The target is an N-acetylglutamate synthase-like acetyltransferase of the GNAT family, from Micromonosporaceae. The site is a strand with its backbone available for pairing, flanked by helices and by loops rich in histidine and arginine.

Target sequence: MVRMAGVDDVVALAELRDIEPNQLPAFTDWMAAHAKTHLPFVAEVDGQIVGCAWLLVAERVPGNGDLDRRFGDIQSVMVREEHRGQSIGSALIEAILTEARRQALLHVTVHSGRRAVDFYLRNGFGHHRQLLLWP

Starting minibinder, 70 residues: MTLEEAIEKVYEENKDLKRSELMEKLYSALEEVAEENGYSEREVERVFYIFLDDNGYDYVLVANFGGDEQ

Backbone model:
Amino acid sequence: MVRMAGVDDVVALAELRDIEPNQLPAFTDWMAAHAKTHLPFVAEVDGQIVGCAWLLVAERVPGNGDLDRRFGDIQSVMVREEHRGQSIGSALIEAILTEARRQALLHVTVHSGRRAVDFYLRNGFGHHRQLLLWP
Amino acid sequence: MTLEEAIEKVYEENKDLKRSELMEKLYSALEEVAEENGYSEREVERVFYIFLDDNGYDYVLVANFGGDEQ
């Protein structure tokens, strides 16, 4: 089951990010400060969190009559090794894209690894000629 | 000609170009070969991104929701 994460999930999210216990208070504070822009999603199996993915929601400078110009970026997709191959990553991304559509985001970006290229292509990600990378 | 053959050839002929110009040349060449030989857009994108990864270029994939609203 995939759901948006809450405050009670902070320890599991930190573990999936390899955040050491002595940094947990700083991570918790960071999450609270960024709760409106960095949306964590978790996958739960048998009451345990086994994966996560994050949606960054970023605001663009508004124009006249167009104050909602937000876009998103998928970050930190992680599934615990013993639960890979069970479509958990797909479920996390589907939940993120559902939220992106609900918020009417203009587009969502992702940095892919070689092995995930086909997965993202199947989920409607692709080439965008007007989005340029620097350097 | 295959997509893989086309992108490699265009790369070798154009690798001195500025990065953004090179990327446009690579993608356009794949589109031409795909149109002439019936490859799908997904096949074009796959070849493009795998080529970029194999050659050490950064890349980002985009899900575009705003196209229907513009």

Nothing here is measured in a lab: the structures are predicted, and each effect is judged by how the prediction scores the interface.

At the start, binder residues Leu61 to Phe65 run alongside target Leu106 to Val110. The binder's second helix faces target His127 and Arg129, and its third helix lies across target Arg114, Val117, Asp118 and Leu121. Each mutant is made from the parent, meaning the best design so far.

The first mutant changes glutamate 24 to aspartate, aspartate 58 to glutamate and phenylalanine 65 to glutamine. It is far inferior by the score. No reliable complex emerges, so only the old contacts can be read. Binder Glu24 forms a salt bridge with target Arg129, Asp58 is peripheral, and Phe65 nestles among target Ala100, Arg101, Leu106 and Val108. A polar amide may suit that partly hydrophobic patch poorly.

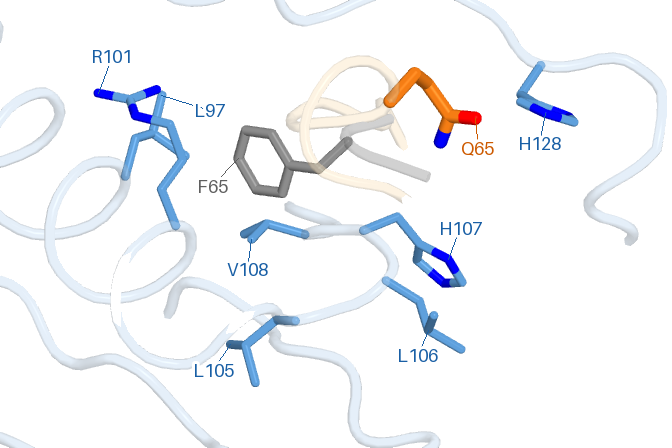
Phenylalanine 65 to glutamine, with the old side chain gray, the new one orange, and target residues including Arg101, Leu106 and Val108 blue. These views use one predicted model apiece and draw its polar contacts as dashes; the description keeps to bonds found in a majority of the models.

Swapping glutamate 24 to asparagine, tyrosine 27 to phenylalanine and asparagine 64 to phenylalanine comes out far behind in the prediction. The binder cannot be placed with confidence. The swaps remove a charge facing target Arg129, take the hydroxyl off a ring against target His127, and add bulk beside target His128. Any of these could contribute.

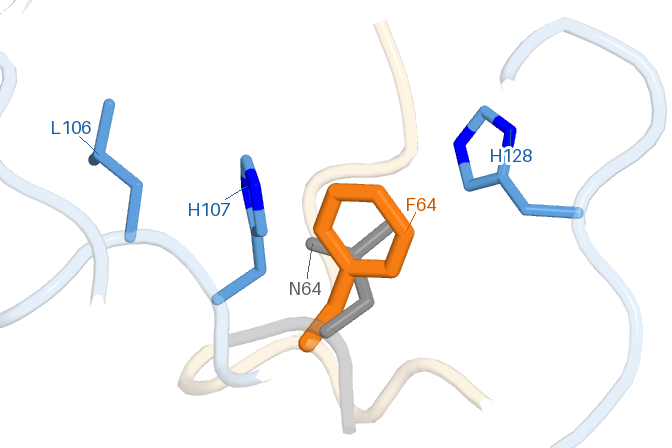
Asparagine 64 to phenylalanine, beside target Leu106, His107 and His128.

Glutamate 24 to tryptophan, glutamate 45 to phenylalanine and valine 62 to phenylalanine are together predicted to be strongly deleterious. In the parent, binder Glu45 hydrogen bonds to the backbone of target His127, and Val62 sits against target His107 and His128. The mutant's placement is uncertain, but its rings cannot replace that hydrogen bond or the salt bridge from position 24, and they may crowd the target loop.

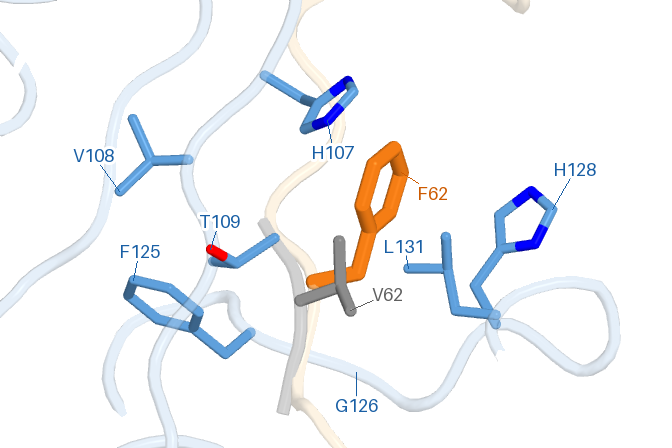
Valine 62 to phenylalanine, among target His107, Thr109, Gly126 and His128.

The next mutant carries aspartate 53 to tyrosine, tyrosine 59 to phenylalanine and alanine 63 to tyrosine. It is superior by the score and becomes the parent. Binder Tyr63 keeps the backbone pairing with target Val108 and reaches past Phe125 to Leu97, Asn123 and Gly124. Binder Tyr53 covers target Gly113 as well as Arg114, while Phe59 gives up a hydrogen bond to target Ser112 but stays against it. Extra buried surface plausibly outweighs the lost bond, though no single swap can be credited.

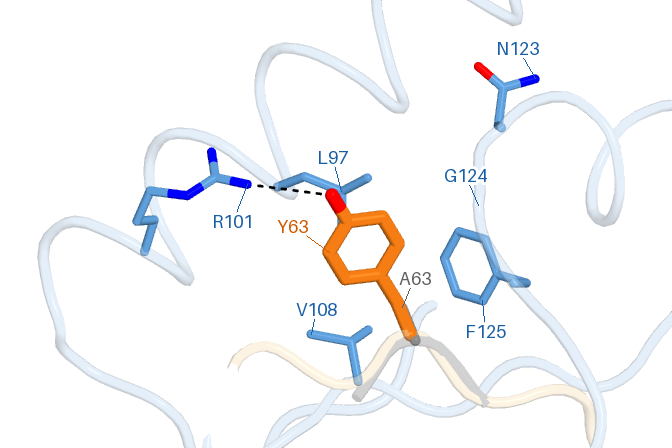
Alanine 63 to tyrosine, with target Leu97, Asn123, Gly124 and Phe125.

Changing tyrosine 63 to isoleucine, asparagine 64 to glutamate and phenylalanine 65 to isoleucine is predicted to be about neutral, and the parent stays. Both isoleucines occupy much the same patches as the rings they replace, and binder Glu64 gains a hydrogen bond to target His128. Binder Ile65 and Gly66 also add backbone bonds, for no net benefit. Branched hydrophobic side chains seem able to stand in for aromatics in this combination.

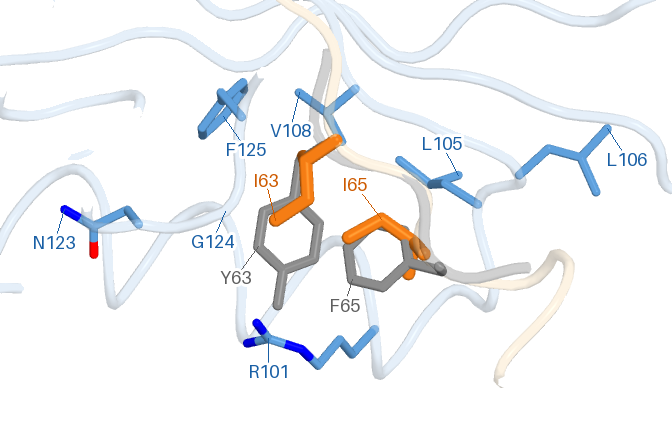
Phenylalanine 65 to isoleucine and tyrosine 63 to isoleucine, near target Arg101, Val108 and Phe125.

With aspartate 54 to tyrosine, phenylalanine 65 to aspartate and glutamine 70 to glutamate, the design falls far behind in the prediction. It has no dependable docking. Binder Gln70 has no stable partner to lose, but Asp54 forms a salt bridge with target Arg114 that tyrosine cannot make. At position 65, burying a carboxylate against target Leu97 and Val108 is probably costly.

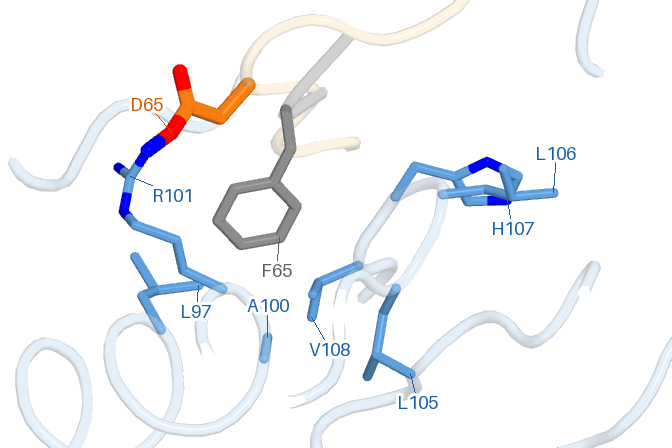
Phenylalanine 65 to aspartate, with target Leu97, Ala100, Arg101 and Val108.

Arginine 46 to serine, tyrosine 49 to phenylalanine and valine 62 to isoleucine come out ahead in the prediction, and all are carried forward. Binder Ser46 hydrogen bonds to target Asp118, where the parent's arginine only rests against it. Binder Phe49 loses a hydrogen bond to target His127 but gains contact with Gly126, and binder Ile62 extends to target Thr109. These modest changes may together give a closer fit.

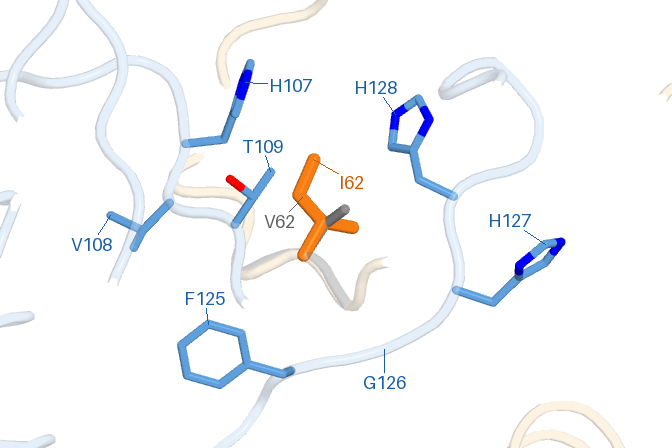
Valine 62 to isoleucine, beside target His107, Thr109 and His128.

A mutant with serine 28 to glutamate, arginine 42 to isoleucine and glutamate 45 to aspartate is inferior by the score and is set aside. None of the new side chains holds a steady contact. Binder position 28 loses its hydrogen bond to target Arg129, position 42 leaves target Leu121 and Arg122, and position 45 no longer bonds to the backbone of target His127. The helices appear to lose part of their hold.

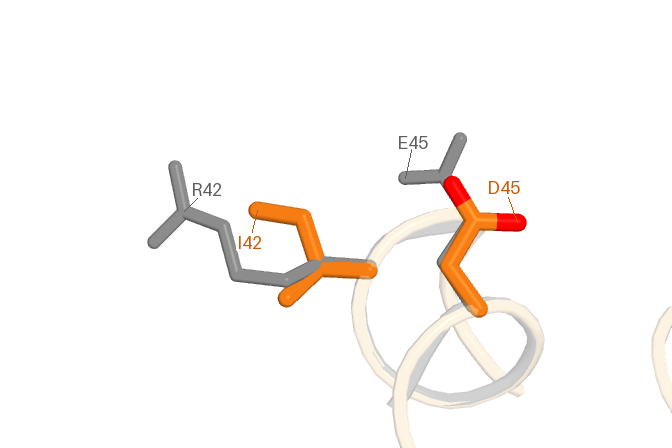
Glutamate 45 to aspartate and arginine 42 to isoleucine, with the old binder laid onto the new pose and no target residue near enough to draw.

Glutamate 24 to aspartate, arginine 42 to isoleucine, glutamate 45 to aspartate and glutamate 69 to isoleucine are predicted to be beneficial, making this the new parent. Where binder Glu69 only grazes target Arg60, Ile69 bonds to it through the backbone and settles against target His107, His128, Gln130 and Leu131. Binder Asp24 keeps the salt bridge to target Arg129. This time Ile42 and Asp45 both touch target Leu121, and Asp45 reaches the His127 backbone, so their effect seems to depend on context. Anchoring the tail and retaining binder Ser28 may both help.

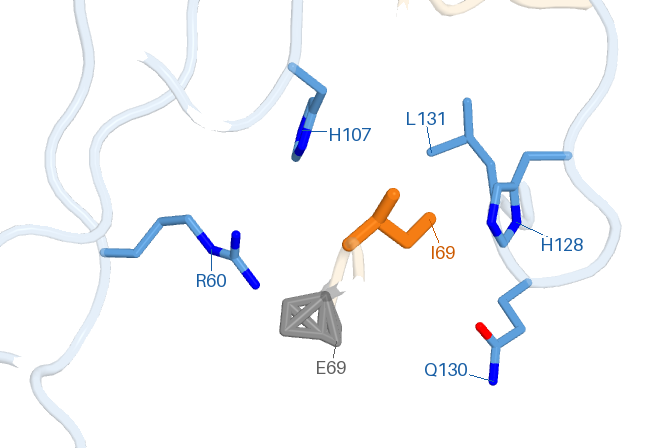
Glutamate 69 to isoleucine, among target Arg60, His107, His128, Gln130 and Leu131.

Combining arginine 19 to methionine, aspartate 45 to tyrosine, phenylalanine 48 to alanine and tyrosine 63 to proline is far inferior by the score. No trustworthy complex is predicted. Binder Tyr63 pairs its backbone with target Val108, and proline, lacking an amide hydrogen, probably disrupts that strand. The swaps at 45 and 48 also replace side chains that engage target His127, whereas binder Arg19 is marginal.

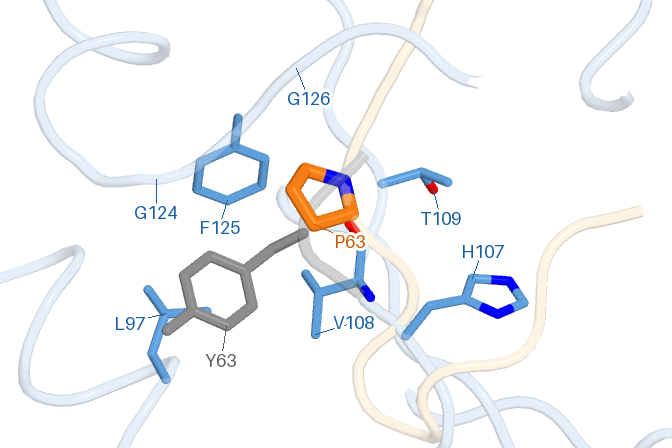
Tyrosine 63 to proline, overlaid on the parent's pose near target Leu97, Val108 and Phe125.

Tyrosine 27 to phenylalanine, aspartate 45 to leucine, leucine 61 to aspartate and glutamine 70 to methionine land far behind in the prediction. The mutant finds no convincing position. In the parent, binder Leu61 lies against target Leu121 and Phe125, likely an unfavorable place for a charge. Leucine at 45 also cannot accept a hydrogen bond from the backbone of target His127.

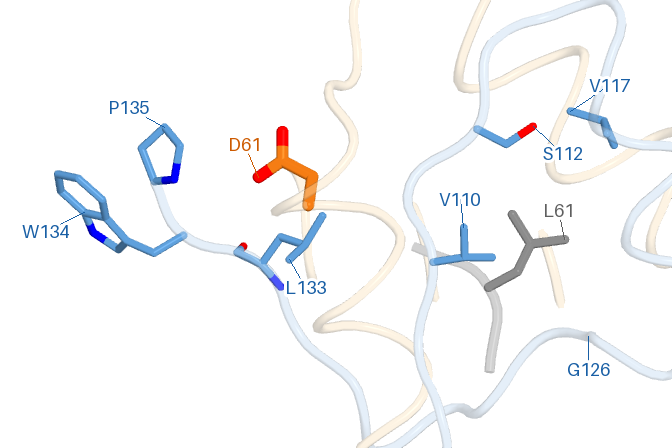
Leucine 61 to aspartate, overlaid on the parent's pose near target Val110, Ser112 and Val117.

Swapping aspartate 24 to asparagine, isoleucine 50 to valine, aspartate 54 to lysine and leucine 61 to methionine is predicted to be highly deleterious. The new contacts are too uncertain to read. Binder Lys54 would put a positive charge by target Arg114, and Asn24 removes a negative one by target Arg129. Lost charge pairing is a reasonable explanation, though the milder swaps could also loosen packing on target Val117 and Leu121.

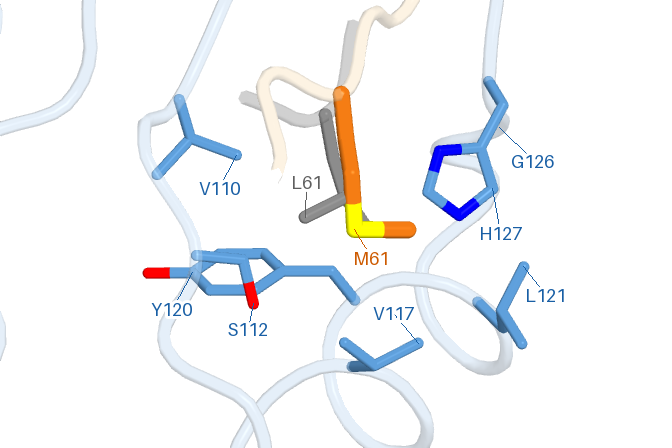
Leucine 61 to methionine, with target Val110, Val117, Tyr120 and Leu121.

Another mutant takes serine 28 to aspartate, tyrosine 53 to histidine, aspartate 54 to tyrosine and aspartate 58 to tryptophan. By the score it is far inferior, and its docking is unresolved. Binder Tyr53 and Asp54 both engage target Arg114, so shrinking the ring and removing the acid may undo that patch. The roles of the other swaps are unclear.

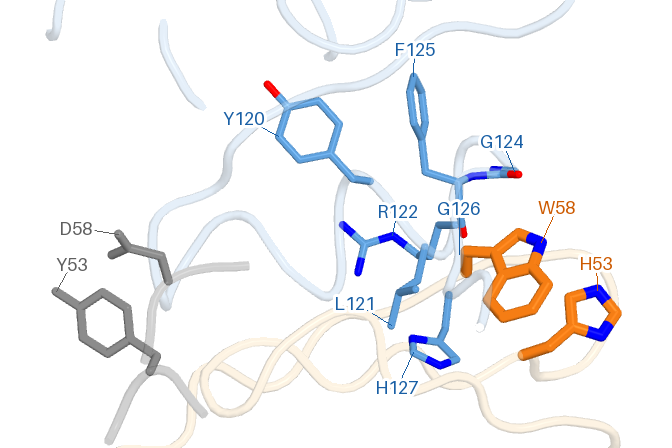
Tyrosine 53 to histidine and aspartate 58 to tryptophan, overlaid on the parent's pose with target Tyr120, Leu121, Phe125 and His127.

Serine 46 to leucine, aspartate 54 to glutamine and leucine 61 to tyrosine come out far behind in the prediction. Binder Tyr61 keeps the backbone pairing with target Val110 and spreads onto Ser112, Val117 and Tyr120. However, binder Leu46 trades the hydrogen bond to target Asp118 for nonpolar contact, and Gln54 only brushes target Arg114. Broader packing apparently fails to repay the lost polar interactions, or the larger ring fits with strain.

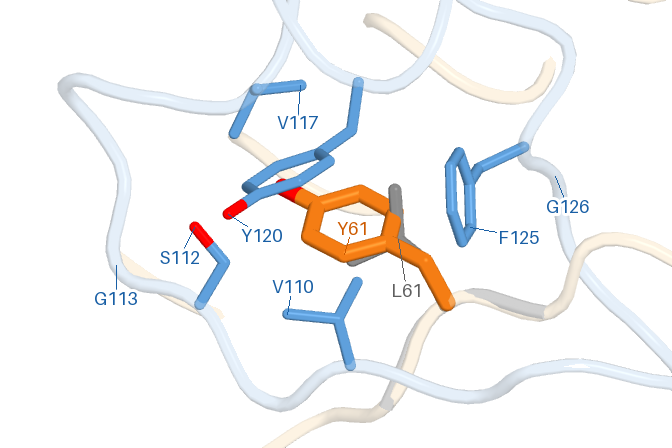
Leucine 61 to tyrosine, among target Val110, Ser112, Val117, Tyr120 and Phe125.

Aspartate 24 to glutamate, tyrosine 53 to leucine and aspartate 58 to glutamate are predicted to be strongly deleterious. No reliable arrangement results. Glutamate at 24 pairs with target Arg129 in earlier parents, which points toward the other swaps. Yet those parents include a design with no ring at 53, and binder Asp58 hardly reaches target Leu133. The contacts do not explain so large a drop.

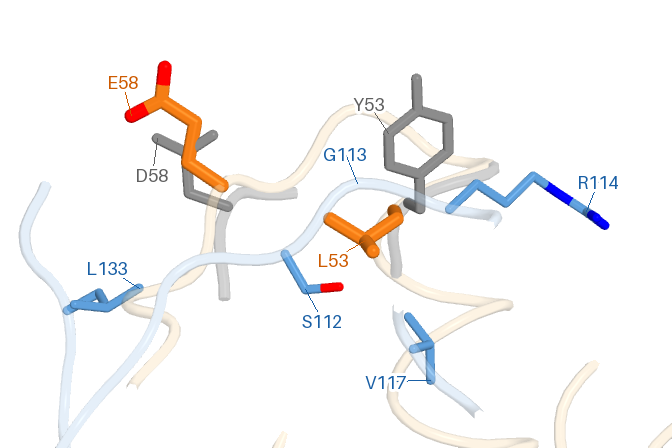
Tyrosine 53 to leucine and aspartate 58 to glutamate, overlaid on the parent's pose near target Gly113, Arg114 and Leu133.

Changing tyrosine 53 to glutamate, phenylalanine 59 to alanine and tyrosine 63 to isoleucine is far inferior by the score. The binder's placement is again doubtful. The swaps strip rings from target Arg114, Val117 and Phe125, respectively. Isoleucine at 63 appears in the earlier neutral mutant, so the losses at 53 and 59, or the combined loss of surface, are likelier causes.

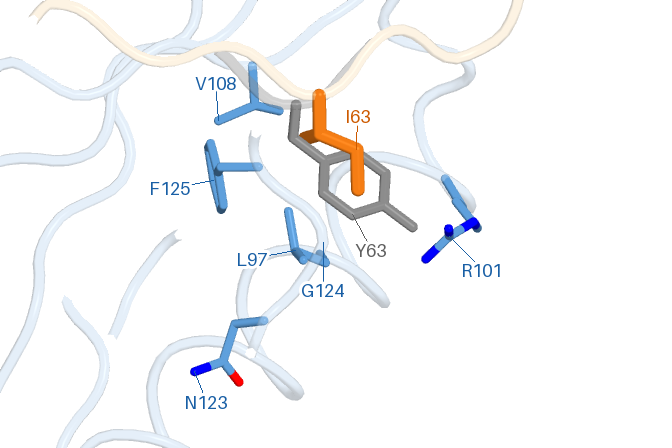
Tyrosine 63 to isoleucine, with target Leu97, Arg101, Val108 and Phe125.

The best design overall is the mutant that introduces binder Ile69, and it is far superior to the start by the score, with a confidently predicted interface. It also carries Asp24, Ile42, Asp45, Ser46, Phe49, Tyr53, Phe59, Ile62 and Tyr63.

Final sequence: MTLEEAIEKVYEENKDLKRSELMDKLYSALEEVAEENGYSEIEVDSVFFIFLYDNGYDFVLIYNFGGDIQ

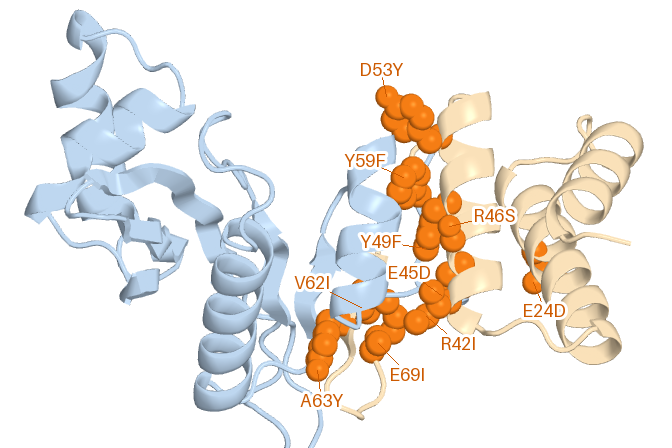
The whole final complex, with the target pale blue, the binder pale orange, and side chains that differ from the start as orange spheres.

The predictions favor a binder whose residues 61 to 65 make backbone hydrogen bonds with target Val110, Gly126, Val108 and Leu106. This segment does best with largely hydrophobic side chains: leucine at 61, isoleucine at 62, tyrosine at 63 and phenylalanine at 65, with isoleucine tolerated at the last two in one combination. Around it, they favor binder Phe49 and Phe59 on target Val117, Tyr53 over target Arg114, and Ile69 tucked against target His128 and Leu131.

The favored polar contacts are binder Asp54 with target Arg114, acids at 24 and 31 plus Ser28 with target Arg129, an acid at 45 with the backbone of target His127, and Ser46 with target Asp118. Every mutant that replaces binder Asp54 or Leu61 falls far behind, as do those with proline at 63, glutamine or aspartate at 65, or an uncharged residue at 24 or 45. These swaps always come with others, so each warning is an inference, but the predictions favor avoiding them and adding packing while the strand pairing and salt bridges stay intact.